# Editing a nanobody against a Rhizobium GrpB family protein

The target is a GrpB family protein from Rhizobium: MRIEIEEPRQSWGEDFAALKRVIMRVAPAGAYLHHIGSTAIPGLPAKDIIDLQLTVNDLVDVDADALEQAGFERRPIVTDHCPPGFDLPEGDLRKAFYRSKGRPANLHVRERGRFNQRYSLFCRDFLRAHPTRQAPMR

The starting nanobody, numbered sequentially like the target, is: QLQLVESGGGLVQAGGSLRLSCTASGSTFLMGWFRQGPGKEREFVAVITVSTGSTYYVDSVKGRFTISRDNAKNTLYLQMNSLKSEDTAVYYCAAQGGGDDLNTYWGKGTRVTVSS

A model of the two together, with the target as the first chain:
């Protein structure tokens, strides 16, 4: 399915909150969830896809079967792309990736303290404070 | 909790140079510089990773500005050369906390005025 860039929807925050309730019921102990990506930025046009980041201590702690039953299909993506200009060890880019079967959403599962886990939040926070759409890196 | 204090701003002629400093009160994972010109939105300038020293710059400052960090002093620098009037802005230091601190913190800013 091809999803076009849309004007911002006020419902994106509510959509995140609903998905959070579902995901956090099956998330491992100590995990937490953030709204990331373009739909987490007020006033920014974006594709109507909610990007979520589940932070875990170890990717092996994730119950993939429970996420499947909750409506999230595991995808074969296991590594983020290294942002342009950075030279990062592959371990700083490890992830698990799930796609929602219902309301379009991408679930990025990243380990606490890794570059990819922290960088997504830095970029979001920059764009939230700065509506020009220039981010340090995606 | 993390506090960032910038210094080094001032008035400079076009073509001149300035060096900005930003001292952080605690550990950081990422540090960077942003700026807001008169009547403009705040924009990204440069970022550096604390662990590897990797850097990235907005195109408009490449070759003129250099971001660097002194790890022992917990201090971020921005060396600004070949300054242009469009570089006039309040420059803000930003940092993401280290360890489990995922928050982004902002300094109060330091003013740079480039006169022609």
């Amino acid at each position: 399915m091809r999803i076009e860039i849309e004007e911002p929807r006020q419902s994106w925050g509510e959509d995140f909150a609903a998905l959070k309730r579902v995901i956090m019921r099956v998330a491992p102990a100590g995990a937490y969830l953030h709204h990331i990506g373009s739909t987490a930025i007020p006033g920014l046009p974006a594709k109507d896809i909610i990007d979520l980041q589940l932070t875990v201590n170890d990717l092996v702690d994730v119950d993939a079967d429970a996420l499947e039953q909750a409506g999230f299909e595991r995808r074969p993506i296991v590594t983020d792309h290294c942002p342009p200009g950075f030279d990062l060890p592959e371990g700083d880019l490890r992830k698990a990736f799930y796609r929602s079967k219902g309301r379009p959403a991408n679930l990025h599962v990243r380990e606490r303290g890794r570059f990819n886990q922290r960088y997504s939040l830095f970029c979001r926070d920059f764009l939230r404070a700065h509506p020009t759409r220039q981010a340090p890196m995606r | 909790q993390l506090q960032l204090v910038e210094s080094g701003g001032g008035l400079v002629q076009a073509g001149g140079s300035l060096r900005l400093s930003c001292t952080a009160s605690g550990s950081t994972f990422l540090m960077g510089w942003f700026r807001q010109g008169p009547g403009k939105e705040r924009e990204f300038v440069a970022v550096i990773t604390v662990s590897t020293g990797s850097t990235y710059y907005v195109d408009s400052v490449k070759g003129r500005f250099t971001i660097s960090r002194d790890n022992a002093k917990n201090t971020l620098y921005l060396q600004m050369n070949s300054l242009k009037s469009e570089d006039t802005a309040v420059y803000y230091c930003a940092a993401q906390g280290g360890g489990d601190d995922l928050n982004t913190y902002w300094g109060k800013g330091t003013r740079v005025t480039v006169s022609s």

All structures and binding outcomes here are computed predictions, untested by experiment.

1. Problem: Does changing binder leucine 102 to arginine tighten or loosen the modelled complex? Solution: It loosens it. Leu102 rests against the target's Tyr32, Arg118 and Leu121, while the arginine candidate has no reliable pose. A positive charge beside Arg118 is a plausible cause. Leucine stays.

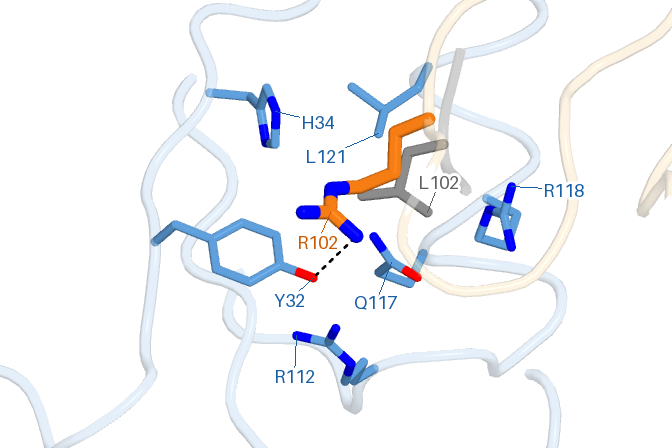
Leucine 102 (gray) to arginine (orange), with target residues in blue, including Tyr32, Arg118 and Leu121. The close-ups each come from a single predicted structure, whose polar contacts are dashed; the discussion ignores those that don't recur across predictions.

2. Problem: In what direction, if any, does changing binder tyrosine 56 to methionine move predicted binding? Solution: Upward. Both side chains lie against the target's Phe86, so the contacts alone do not explain the gain, though flexible methionine may fit that ring more comfortably. This candidate becomes the parent, the design that receives further edits.

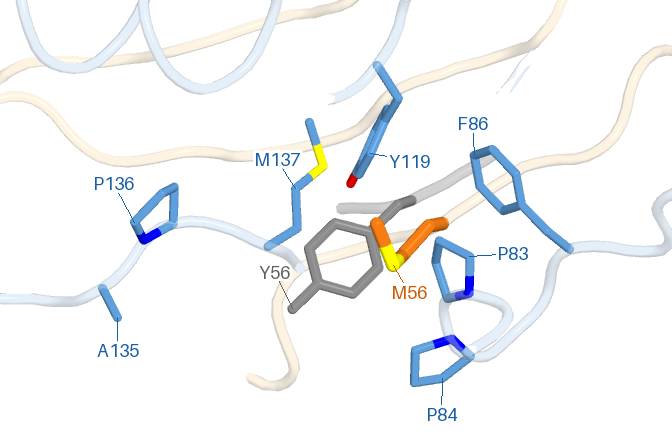
Tyrosine 56 to methionine, with target Pro84, Phe86 and Tyr119.

3. Problem: Does changing binder phenylalanine 29 to isoleucine leave predicted binding better or worse than the parent's? Solution: Far worse. Phe29 nestles against the target's Phe115 and Arg118, and the isoleucine candidate cannot be placed with confidence. A branched side chain is probably a poor substitute for a flat ring beside these aromatic and guanidinium groups. Phenylalanine stays.

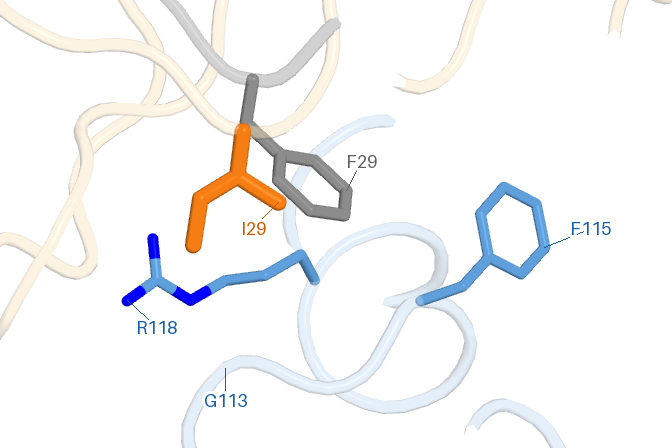
Phenylalanine 29 to isoleucine, with target Gly113, Phe115 and Arg118.

4. Problem: If the parent acquires the edit glycine 97 to tyrosine, which way is binding expected to move? Solution: Sharply downward. Gly97 hydrogen-bonds through its backbone to the target's Arg118, and with tyrosine no dependable pose emerges. The loop may need glycine's small size or unusual backbone freedom. The edit is dropped.

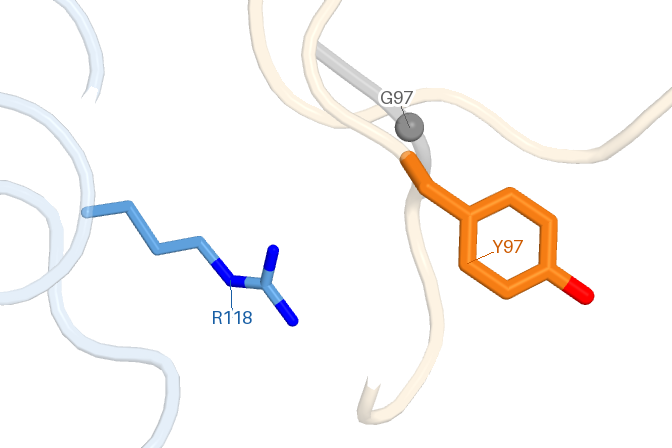
Glycine 97 to tyrosine, with target Arg118.

5. Problem: Is changing binder leucine 102 to glutamate an upgrade? Solution: Yes, a predicted upgrade. In the parent, Leu102 touches the target's Arg118 and Leu121. Glu102 keeps both contacts, leans on target Tyr32, and hydrogen-bonds to Tyr32 and Gln117. Elsewhere, binder Arg42 gains a hydrogen bond to target His130. An acidic tip seems to suit these polar groups and the nearby positive charge, which also fits arginine's poor showing here. This candidate is the new parent.

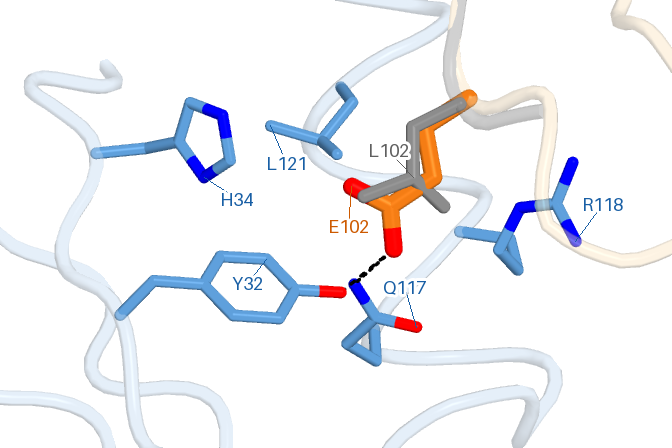
Leucine 102 to glutamate, with target Tyr32, Gln117, Arg118 and Leu121.

6. Problem: Does changing binder phenylalanine 29 to glutamate impair binding? Solution: Yes, predicted binding is impaired. Glu29 still reaches the target's Arg118 but loses Phe115, and binder Glu102 no longer rests against Arg118. Any attraction to the arginine apparently fails to repay the loss of the ring. The parent is kept.

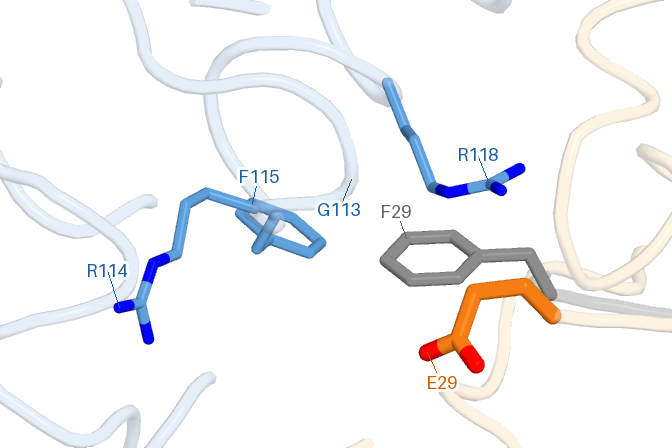
Phenylalanine 29 to glutamate, with target Arg114, Phe115 and Arg118.

7. Problem: Does changing binder threonine 49 to leucine tighten or loosen the modelled complex? Solution: It tightens it. Both residues contact the target's Phe86 and Phe115, but larger, nonpolar leucine probably fills the space by those rings better. The gain comes even though binder Arg42 loses contact with target Phe126. Leu49 is carried forward.

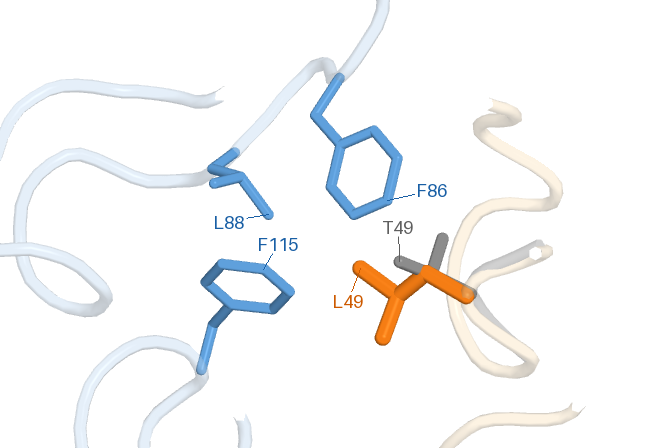
Threonine 49 to leucine, with target Phe86, Leu88 and Phe115.

8. Problem: In what direction, if any, does changing binder threonine 55 to leucine move predicted binding? Solution: It stays about level. Thr55 only grazes the target's Pro84, Gly85 and Phe86, and Leu55 brushes just the last two, while binder Leu49 loses its contact with Phe86. The position seems too peripheral to reward a greasier side chain. Threonine stays.

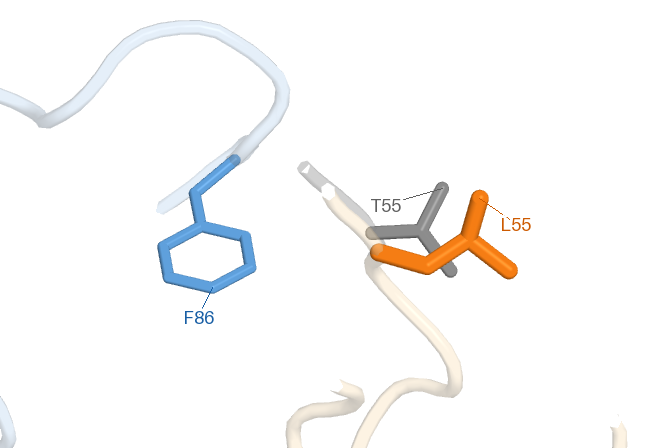
Threonine 55 to leucine, with target Phe86.

9. Problem: Does changing binder phenylalanine 29 to methionine leave predicted binding better or worse than the parent's? Solution: Far worse. Met29 keeps the target's Arg118 but gives up Phe115, although binder Arg42 regains target Phe126. Hydrophobicity alone appears unable to replace the aromatic ring. The contacts do not explain why methionine costs more than glutamate does. The edit is dropped.

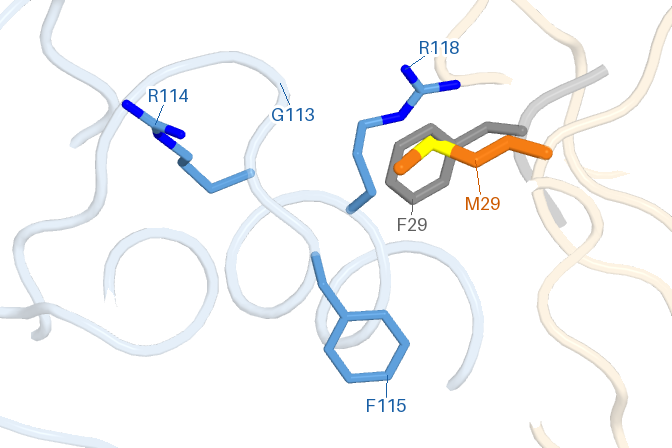
Phenylalanine 29 to methionine, with target Arg114, Phe115 and Arg118.

10. Problem: If the parent acquires the edit threonine 52 to serine, which way is binding expected to move? Solution: Probably nowhere. Thr52 makes only glancing contact with the target's Asp87, and Ser52 has no consistent partner, so the missing methyl group likely contributes little. The parent is unchanged.

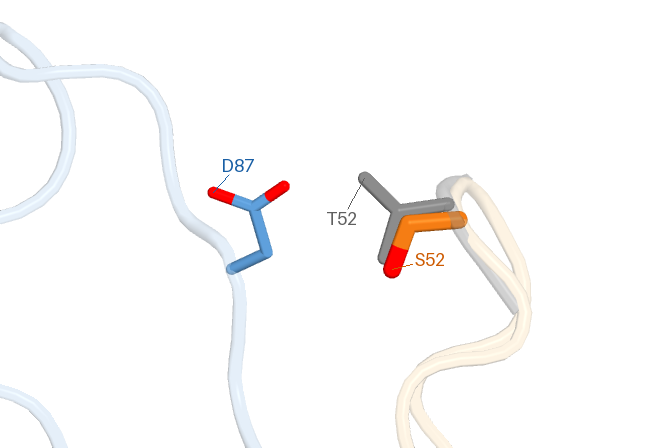
Threonine 52 to serine, with target Asp87.

11. Problem: Is changing binder methionine 56 to tryptophan an upgrade? Solution: No, the prediction is more of a sidegrade. Trp56 keeps the target's Phe86 and extends to Pro84 and Met137. Elsewhere, binder Phe44 picks up target Phe122 and Phe126, while binder Phe34 loses Phe122 and binder Trp106 loses Phe126. The gains and losses may simply cancel. Methionine stays.

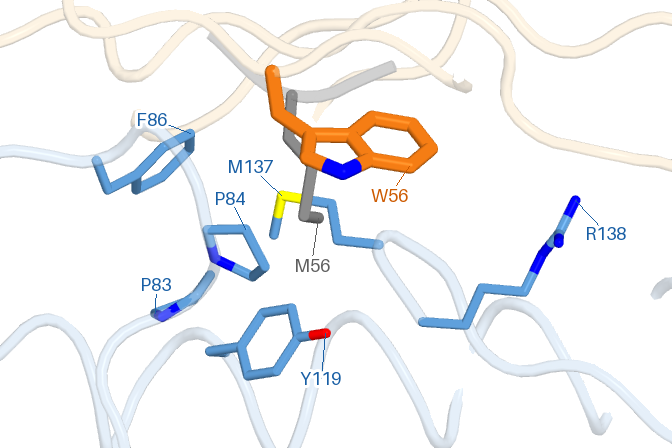
Methionine 56 to tryptophan, with target Pro84, Phe86 and Met137.

12. Problem: Does changing binder glycine 97 to lysine impair binding? Solution: Yes, modelled binding suffers, although the backbone hydrogen bond to the target's Arg118 survives. Binder Leu49 loses target Phe86, while binder Arg42, Met56 and Thr104 add contacts with target Phe126, Pro84 and Asp125, respectively. These shifts give no clear explanation, but lysine may strain a loop suited to glycine or repel Arg118. Glycine stays.

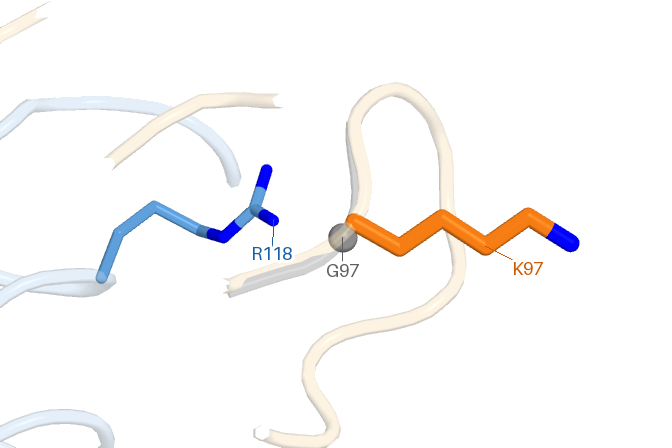
Glycine 97 to lysine, with target Arg118.

13. Problem: Does changing binder threonine 104 to tyrosine tighten or loosen the modelled complex? Solution: It loosens it greatly. Thr104 sits against Phe122 and Asp125 on a target helix and hydrogen-bonds to Asp125. The tyrosine candidate yields no trustworthy pose. Tyrosine also carries a hydroxyl, but at the end of a ring that is probably too bulky here. The parent is kept.

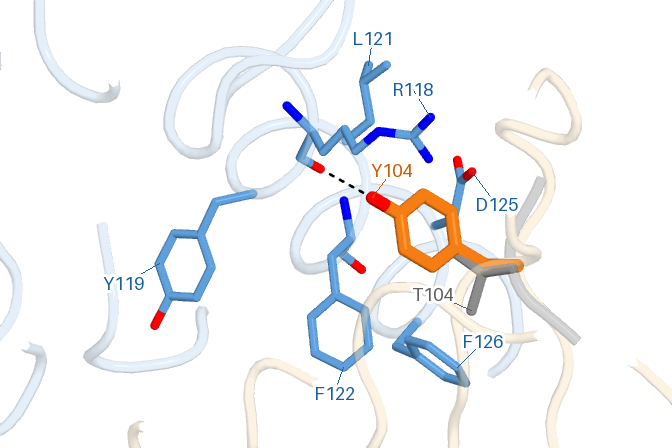
Threonine 104 to tyrosine, with target Leu121, Phe122 and Asp125.

14. Problem: In what direction, if any, does changing binder alanine 94 to valine move predicted binding? Solution: It stays roughly put. Val94 touches the target's Phe122 as alanine does, while binder Phe34 loses contact with that ring. The extra bulk may just trade one contact for another. Alanine stays.

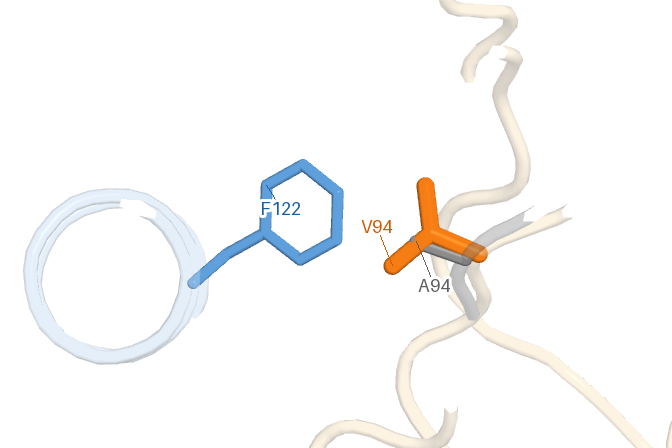
Alanine 94 to valine, with target Phe122.

15. Problem: Does changing binder alanine 94 to aspartate leave predicted binding better or worse than the parent's? Solution: Neither; it looks about equal. Asp94 still meets the target's Phe122, which gains a contact from binder Val47 and loses one from binder Phe34. A negative charge against a nonpolar ring is often costly, and the contacts do not show why it is tolerated here. The edit is not kept.

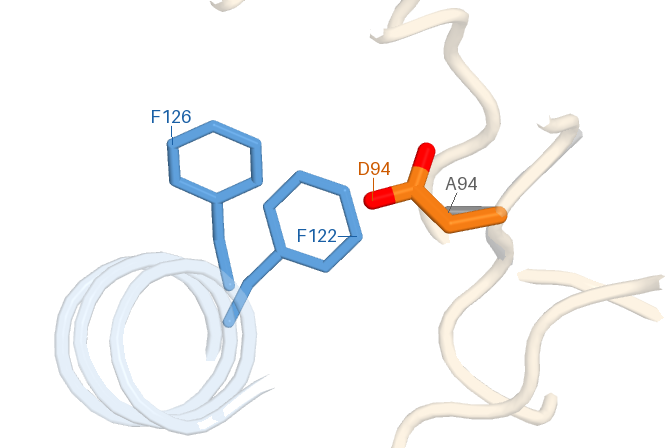
Alanine 94 to aspartate, with target Phe122 and Phe126.

The best design overall is candidate 7, which combines tyrosine 56 to methionine, leucine 102 to glutamate and threonine 49 to leucine. Its predicted binding is far better than the starting nanobody's, and its interface is modelled with confidence.

Its sequence is: QLQLVESGGGLVQAGGSLRLSCTASGSTFLMGWFRQGPGKEREFVAVILVSTGSTMYVDSVKGRFTISRDNAKNTLYLQMNSLKSEDTAVYYCAAQGGGDDENTYWGKGTRVTVSS

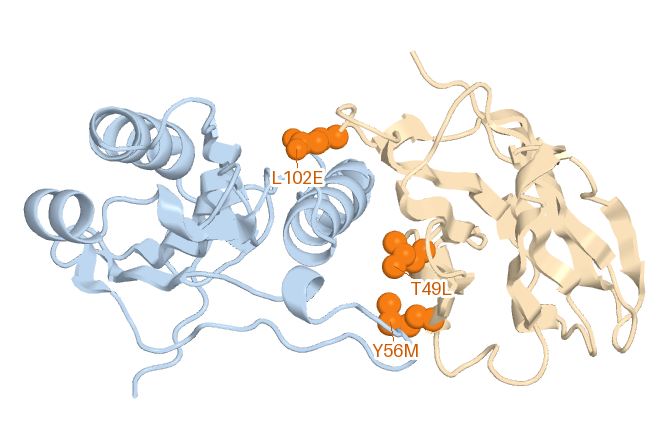
The whole final complex, with the target in pale blue, the binder in pale orange and the edited side chains Leu49, Met56 and Glu102 as orange spheres.

Against this target, the predictions favor nonpolar side chains around its phenylalanines. Binder Val47, Leu49 and Met56 cover target Phe86, with leucine preferred to threonine at 49. At 56, methionine beats tyrosine, and tryptophan does about as well as methionine. Binder Phe29 meets target Phe115 and Arg118 and outperforms every replacement tried. Binder Leu30, Phe34 and Trp106 cover the helical patch around target Phe122 and Phe126, though no candidate tests those positions.

Around the target's Arg118, the predictions favor hydrogen bonding and a compatible charge. Binder Gln96 and the backbones of Gly97, Gly99 and Asp101 all bond to that arginine. Nearby, glutamate is the best residue tried at binder position 102, reaching target Tyr32 and Gln117, and the binder's compact Thr104 bonds to target Asp125.

The predictions argue against removing the ring at binder position 29, replacing glycine 97 with a large residue, putting a positive charge at 102 or placing a bulky ring at 104. The edits tried at 52, 55 and 94 make little difference to predicted binding.